User: The target is a sulfurtransferase from Diptera.

Target sequence: MATYEEVKDIPNHPEKYLFDVRNESELKETGVLPASINIPLSELEKALNLPEEDFAQTYGRVKPAVDAVLIFSCKAGGRAARAANLASTLGFTNAKAYAGSWTEWQAKQS

Starting antibody Fv: VH: QITLKESGPTLVKPTQTLTLTCTFSGFALKYGSIMVSWIRQPPGKALEWLASINYRDFKAYNPSLKSRLTVTKDTSKNQVVLTMTNMDPVDTATYYCARADLLTLDYWGQGTLVTVSS VL: DIQMTQSPSSLSTSVGDRVTITCRASQDIFDFLAWYQQKPGKAPKLLIYDASSLQSGVASRFSGSGSGTDFTFTISSLQPEDVATYFCQQGVILPVTFGQGTKLEIK

Predicted starting complex, target first:
């Protein structure tokens, strides 16, 4: 599991990936975590199987290598945990969930 | 219609290797979230997960049995094969194969009872 | 590993009664909890997934609730065909683990 401190530090680590697996409408309501990339959970397997060029065109980042640190966030942690598990089954060896997700992030921004 | 069926020996002697085949139909291994899993149930006891495999050859094993287990697949035949070495009478159980969708076991075979006895 | 503890281990009740079975996880599993029915001599059948979602083709008298570590399975009005053993299962992390089961009988 990724910690709040790890997630807070993501903007200083361009080699790491923070994915928000909420739907776009949820992000429009709440805002986003800094340096996060939105890939809704229902689209995640397709996204991670894209060719490198297609991934970069769609998401504005180089496709992660299989050993890259991938951190998943959602609203309350459930979808994030599912996303990390799915990424692991696709061969990504350093996938983990931010269990607190948006709910913890929001609480700690006061 | 999704079906899975286990096949293999029903009687095995101690120290022998068990080989079970799961033949499935009504779905294909095409997605990372879809796995074929092996689960066993000793008579009157709880279910115990053994192994899972997906289309990209991701394999996972029960840590307490990992040294004894091998799972392989043949996607052209819609088959998954479990091998379990050094069988012991405590391994007497009904062995099931099942489809997993994100670790939820949504379709099960009928099971095969394997008795380990001299 | 995540331990799953069911309560009660057995239950005897009357047709038409409300049945409640609980499942507790040793750590947070969010809503990744499934409920299975196993009739004697048969394979388990999935009833509930993601704690509260009813599997297709499953009667509406079955329901589930809970999140985190504490989960409840309910039969709103027990029918004769519901005599079975019921299991919970966590699906958040490998190894997949099951509760020990609850044997349901009609008195």
């Amino acid at each position: 599991m990724a910690t709040y401190e790890e997630v807070k530090d993501i903007p200083n680590h361009p080699e790491k990936y923070l994915f928000d697996v909420r739907n776009e409408s949820e992000l429009k309501e709440t805002g986003v975590l800094p340096a996060s990339i939105n890939i809704p959970l229902s689209e995640l397997e397709k996204a991670l199987n894209l060719p490198e060029e297609d991934f970069a065109q769609t998401y504005g980042r180089v496709k992660p290598a299989v050993d890259a640190v991938l951190i998943f966030s959602c609203k309350a942690g459930g979808r994030a945990a599912r996303a990390a598990n799915l990424a692991s089954t696709l061969g990504f060896t350093n996938a983990k969930a931010y269990a607190g997700s948006w709910t913890e992030w929001q609480a700690k921004q006061s | 219609q999704i079906t899975l069926k286990e096949s293999g020996p029903t009687l095995v002697k101690p120290t022998q290797t068990l080989t079970l085949t799961c033949t499935f139909s009504g779905f294909a291994l095409k997605y990372g979230s879809i796995m074929v899993s092996w689960i066993r149930q000793p008579p009157g006891k709880a279910l115990e997960w053994l192994a899972s495999i997906n289309y990209r050859d991701f394999k996972a094993y029960n840590p307490s049995l990992k040294s004894r287990l091998t799972v392989t697949k043949d996607t052209s035949k819609n088959q998954v094969v479990l091998t379990m070495t050094n069988m012991d009478p405590v391994d007497t159980a009904t062995y099931y194969c099942a489809r997993a969708d994100l670790l939820t076991l949504d379709y099960w075979g009928q099971g095969t009872l394997v008795t380990v006895s001299s | 590993d995540i331990q799953m503890t069911q309560s009660p281990s057995s239950l005897s009740t009357s047709v038409g009664d409300r049945v409640t079975i609980t499942c507790r996880a040793s750590q947070d599993i969010f809503d990744f909890l499934a409920w299975y029915q196993q009739k004697p001599g048969k394979a388990p059948k999935l009833l509930i997934y993601d704690a509260s979602s009813l599997q297709s083709g499953v009667a509406s008298r079955f329901s589930g609730s809970g999140s985190g570590t504490d989960f409840t399975f309910t039969i709103s009005s027990l029918q004769p065909e519901d005599v079975a053993t019921y299991f919970c299962q966590q699906g958040v992390i490998l190894p997949v683990t099951f509760g020990q089961g609850t044997k349901l009988e009609i008195k």

Reply: All structures and binding outcomes here are computed by a model rather than measured.

User: Numbering each chain sequentially, what happens with heavy-chain F to T at position 58 plus light-chain V to E at position 92?

Reply: F58 rests against target T89, while V92 grazes target A81 and N85. Predicted affinity is much lower, and no reliable pose emerges. Losing the ring or adding a charge could be responsible, but the pair does not separate them. The starting design remains the template.

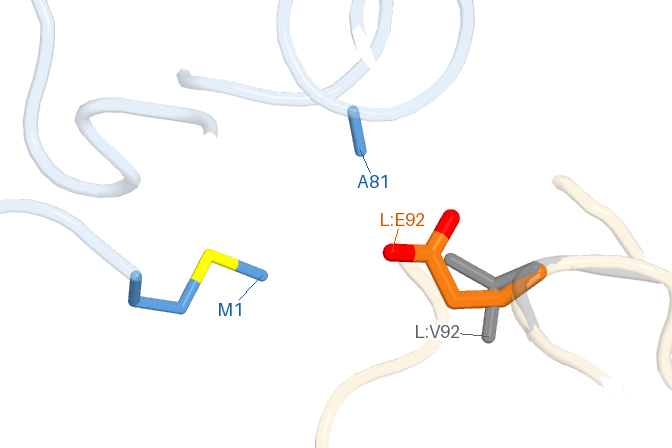
Light-chain V to E at position 92, laid onto the template's pose near target M1 and A81, with the old side chain gray, the new one orange and target residues blue. The close-ups each come from a single predicted structure, whose polar contacts are dashed; some don't hold up in repeat predictions, and the text doesn't count them.

User: What about light-chain D to W at position 50?

Reply: D50 forms a salt bridge with target R82. This variant is expected to be a far weaker binder, and the model cannot place it confidently. Tryptophan probably removes a useful charge pairing while crowding the arginine.

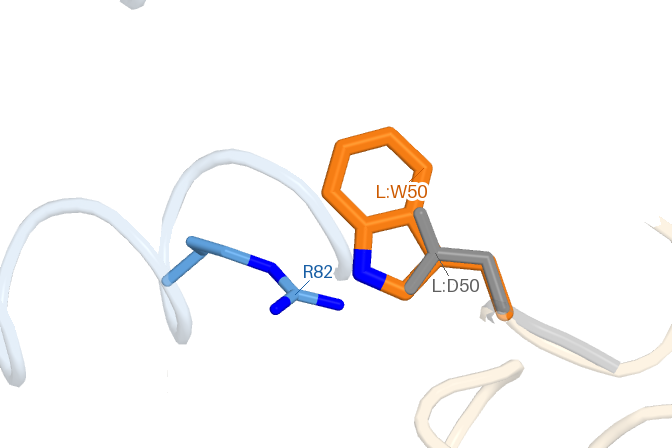
Light-chain D to W at position 50, laid onto the template's pose beside target R82.

User: And heavy-chain M to L at position 35?

Reply: M35 lies against target T89. Predicted affinity is much higher, so this becomes the template. L35 has no persistent target contact, but heavy-chain L102 now meets target N85. The benefit may be indirect, with leucine helping the neighboring loop settle.

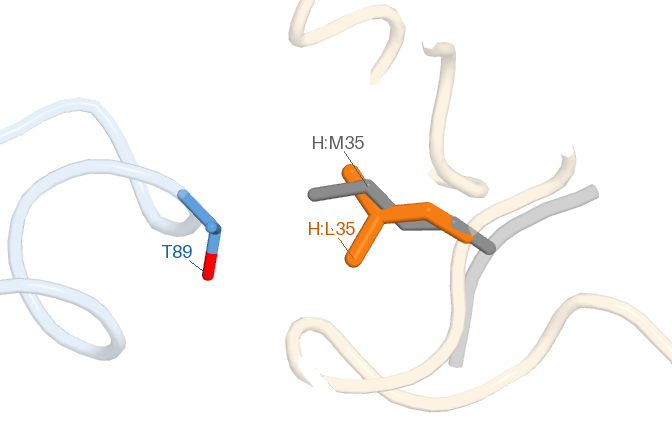
Heavy-chain M to L at position 35, with target T89.

User: How does light-chain V to L at position 92 fare?

Reply: In this template, V92 has a backbone hydrogen bond to target N85. The predicted effect is negative, so valine stays. L92 keeps the bond and reaches target A81, but contacts shift elsewhere: heavy-chain L102, for example, trades target R82 and N85 for T89. The longer side chain may nudge the whole interface into a poorer fit.

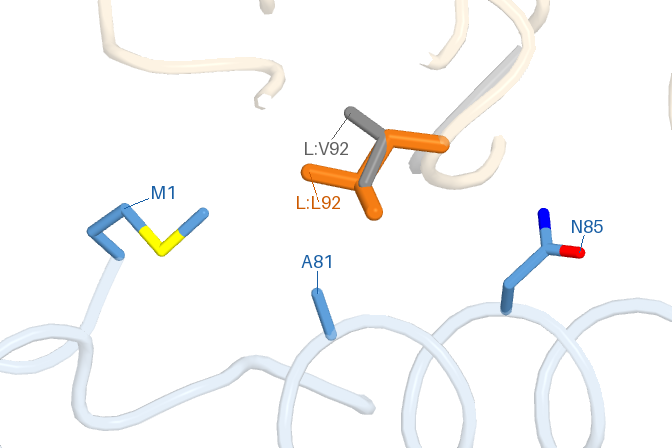
Light-chain V to L at position 92 near target M1, A81 and N85, with the old binder laid onto the new pose.

User: What does heavy-chain D to F at position 101 do?

Reply: D101 only brushes target R82. By the model, the variant is much less likely to bind, and its pose is uncertain. An acid near that arginine may matter even with little direct contact, or the ring may not fit.

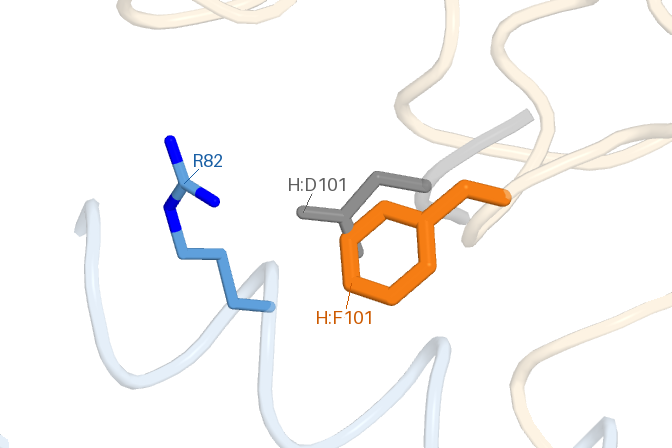
Heavy-chain D to F at position 101, with target R82.

User: Suppose heavy-chain N to A at position 54 comes with light-chain V to S at position 92?

Reply: N54 hydrogen-bonds to the backbone of target T89, and V92 has its backbone bond to target N85. Predicted affinity is about the same, and the template stays. A54 barely reaches T89, though heavy-chain L35 now leans on it. S92 retains the backbone bond, which needs no particular side chain. The N54 bond seems dispensable, unless the two substitutions offset each other.

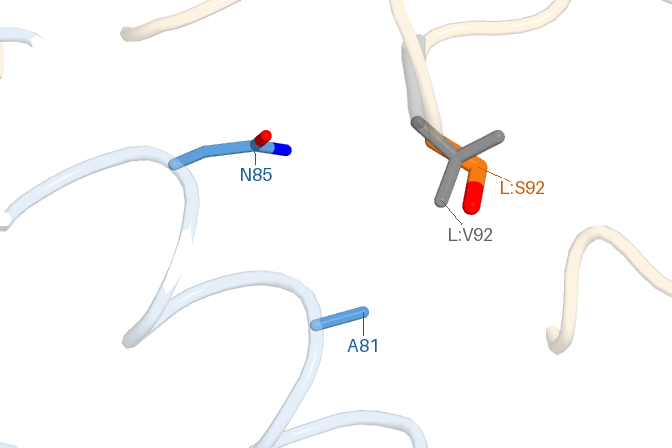
Light-chain V to S at position 92, with target A81 and N85.

User: What about light-chain F to V at position 32?

Reply: F32 sits against target G78 and R82. The variant is expected to be a stronger binder and becomes the template. V32 only skims those residues, so the contacts do not explain the gain. Perhaps the ring crowds this spot.

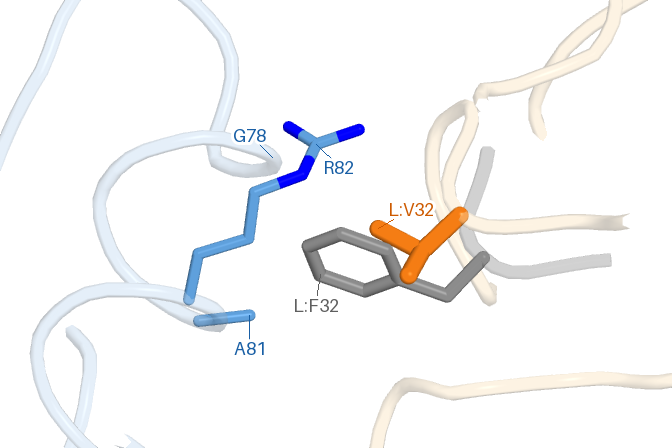
Light-chain F to V at position 32, with target G78, A81 and R82.

User: And heavy-chain R to N at position 56?

Reply: R56 hydrogen-bonds to target N49 and lies along target L90. Predicted affinity is lower, so arginine is kept. N56 loses the bond and makes only faint contact with target T89 and L90. Asparagine is probably too short to span the gap.

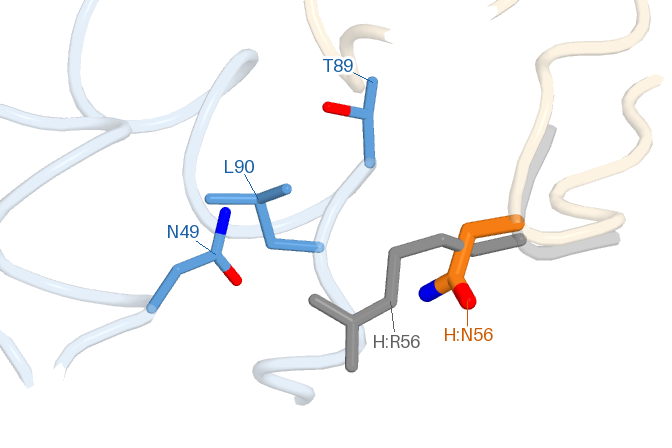
Heavy-chain R to N at position 56, with target N49, T89 and L90.

User: What follows from two heavy-chain substitutions, G to Y at position 32 and F to S at position 58?

Reply: G32 makes backbone hydrogen bonds to target E45 and T89, and F58 covers target S88 and T89. The predicted effect is strongly negative, with no dependable pose. Tyrosine may block the close approach that glycine permits, and serine gives up a broad packing surface. Either could account for the loss.

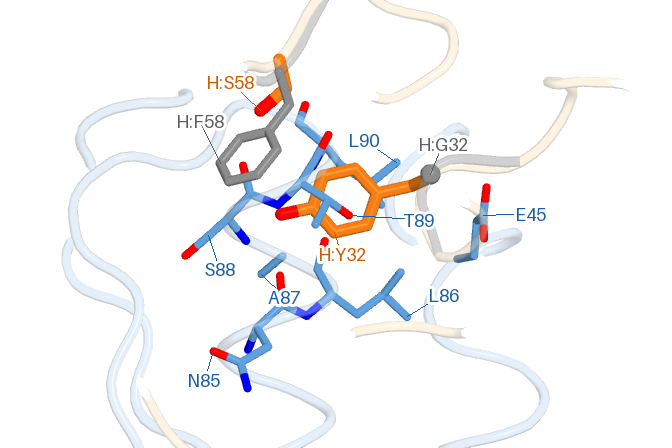
Heavy-chain G to Y at position 32 and F to S at position 58, laid onto the template's pose near target E45, S88 and T89.

User: How about heavy-chain L to Y at position 103 with light-chain F to I at position 30?

Reply: L103 hardly reaches target N85, while F30 contacts target M1, G77, G78, A81 and A99. The model rates this variant more likely to bind, and both substitutions enter the template. Y103 presses against N85, and I30 keeps M1, G77 and A99. The backbone bond to N85 passes from light-chain V92 to light-chain G91. Fuller packing around N85 may help, but neither substitution can be credited alone.

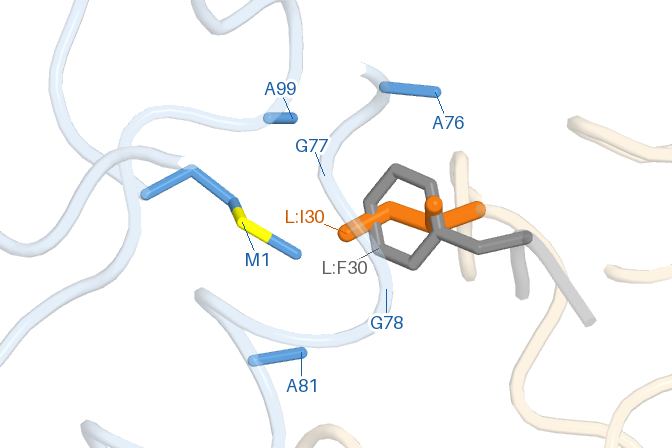
Light-chain F to I at position 30, with target M1, G77, G78, A81 and A99.

User: Does heavy-chain L to I at position 102 change anything?

Reply: L102 nestles against target R82, N85 and L86. The predicted effect is neutral, so leucine remains. I102 holds N85 and L86 but loses R82, suggesting that a similar hydrophobic side chain can do without that one contact.

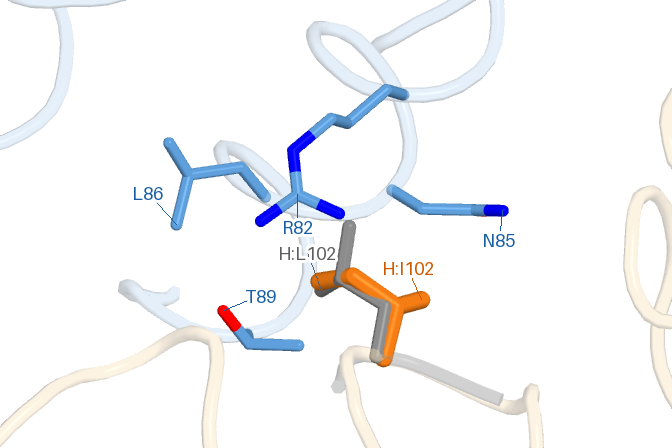
Heavy-chain L to I at position 102, with target R82, N85, L86 and T89.

User: What if the heavy chain takes G to N at position 32 and L to Q at position 102?

Reply: G32 supplies the backbone bonds to target E45 and T89, and L102 the packing against target R82, N85 and L86. A far weaker binder is expected, and the model finds no convincing pose. Position 32 may lack room for a side chain, or polar glutamine may suit the surface around L86 poorly. The two effects cannot be told apart here.

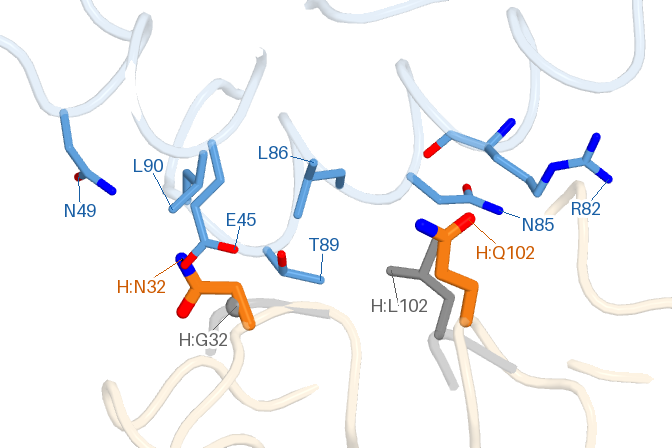
Heavy-chain G to N at position 32 and L to Q at position 102, with target E45, R82, N85, L86 and T89.

User: And light-chain D to S at position 28?

Reply: D28 has glancing contact with target M1 and A99. Predicted affinity is essentially unchanged, and the template stays. S28 makes no lasting target contact, consistent with an edge position that contributes little.

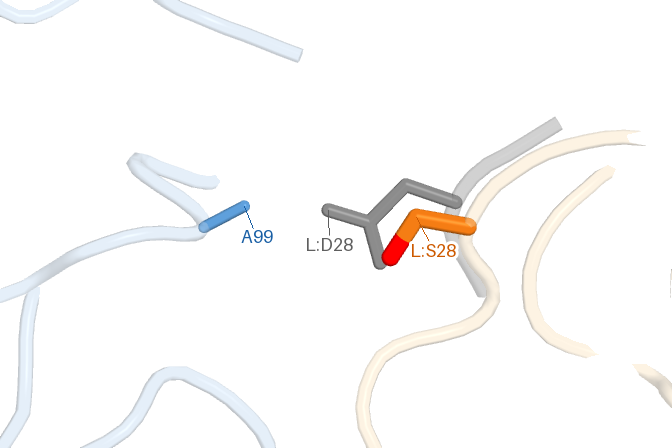
Light-chain D to S at position 28, with target A99.

User: What does heavy-chain L to V at position 35 give?

Reply: L35 just grazes target T89. The variant is less likely to bind, by the model, so leucine stays. V35 has no stable target contact. Since methionine touches the target more and also fares worse than leucine, fit within the antibody probably matters more here than direct contact.

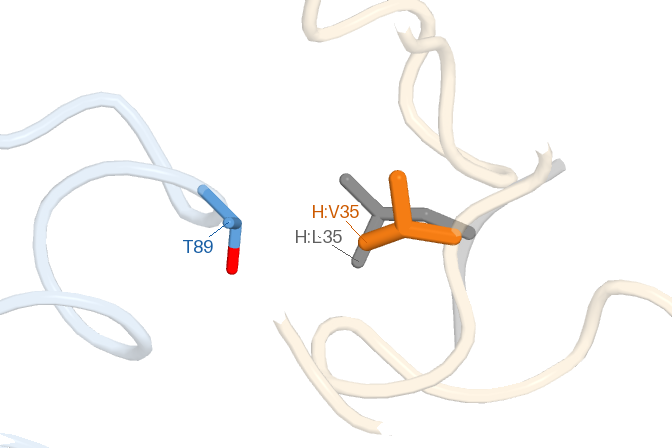
Heavy-chain L to V at position 35, with target T89.

User: How does light-chain I to E at position 30 compare?

Reply: I30 rests on target M1, G77 and A99. Predicted affinity is far lower than the template's. E30 still meets G77 and A99 but loses M1. Burying a charge against this largely nonpolar patch is probably costly.

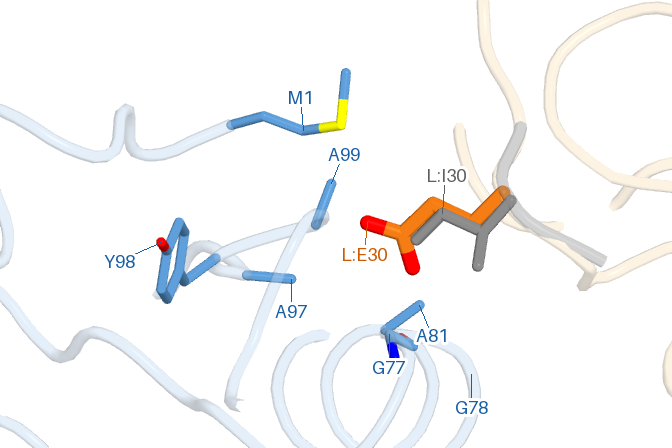
Light-chain I to E at position 30, with target M1, G77 and A99.

User: What about heavy-chain Y to W at position 55 together with light-chain I to L at position 30?

Reply: Y55 lightly touches target E45 and N49, and I30 covers target M1, G77 and A99. The predicted effect is negative, so neither substitution is kept. W55 has no consistent contact, and L30 exchanges M1 for target G78. Losing M1 may matter, as with glutamate, but the tryptophan could also be the cause.

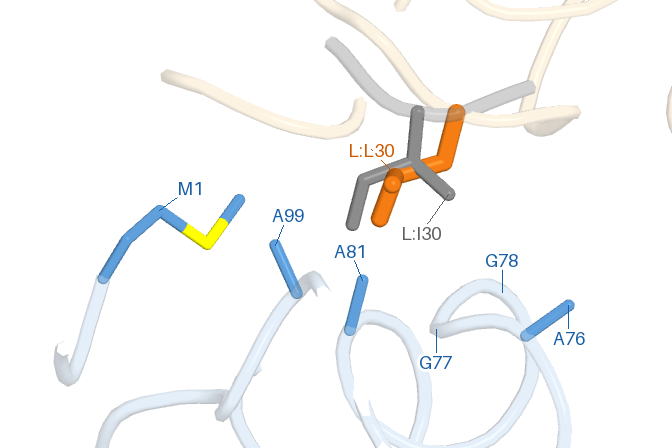
Light-chain I to L at position 30, with target M1, G77, G78 and A99.

User: And light-chain V to T at position 96?

Reply: V96 has no regular contact with the target. The variant is expected to bind about as well, and the template stays. T96 makes none either, so this similarly sized side chain probably leaves the interface undisturbed.

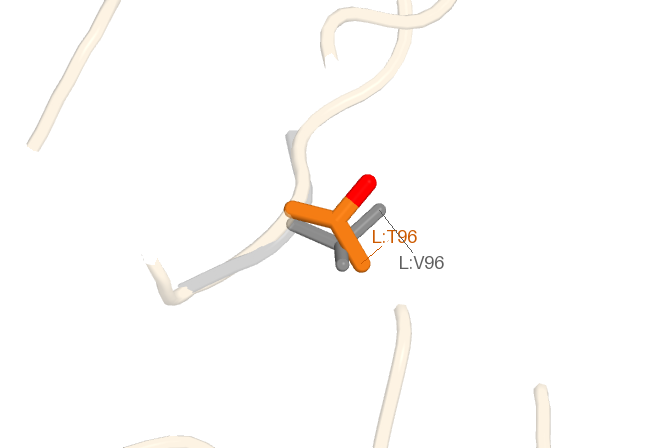
Light-chain V to T at position 96, with no target residue close enough to draw.

User: Which design ranks highest overall?

Reply: It carries heavy-chain M to L at position 35 and L to Y at position 103, with light-chain F to I at position 30 and F to V at position 32. Its predicted affinity is much higher than the starting design's, and its interface is modelled with confidence.

Final sequence: VH: QITLKESGPTLVKPTQTLTLTCTFSGFALKYGSILVSWIRQPPGKALEWLASINYRDFKAYNPSLKSRLTVTKDTSKNQVVLTMTNMDPVDTATYYCARADLYTLDYWGQGTLVTVSS VL: DIQMTQSPSSLSTSVGDRVTITCRASQDIIDVLAWYQQKPGKAPKLLIYDASSLQSGVASRFSGSGSGTDFTFTISSLQPEDVATYFCQQGVILPVTFGQGTKLEIK

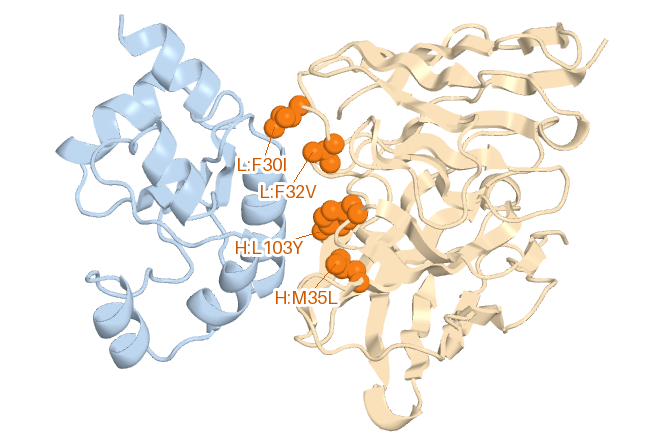
The whole final complex, with the target pale blue, the binder pale orange and the side chains that differ from the start as orange spheres.

User: What does this target want from a binder?

Reply: The predictions favor hydrophobic and aromatic packing along the target helix from R82 to T89. Heavy-chain position 102 takes leucine or isoleucine against target N85 and L86, heavy-chain Y103 adds to N85, and heavy-chain F58 covers target S88 and T89. Off the helix, nonpolar light-chain I30 fits target M1, G77 and A99.

Polar contacts surround that packing. Heavy-chain G32 makes backbone bonds to target E45 and T89, light-chain G91 makes one to target N85, and the long heavy-chain R56 reaches target N49. Acids are favored near target R82: heavy-chain D101 forms the salt bridge in the final design, as light-chain D50 does at the start. The model also prefers leucine at heavy-chain 35 and valine over phenylalanine at light-chain 32, although both touch the target little.

The predictions argue against replacing either acid with an aromatic, putting glutamate at light-chain 30, or shortening heavy-chain R56. They also favor keeping heavy-chain G32 and F58, though that evidence comes only from paired substitutions.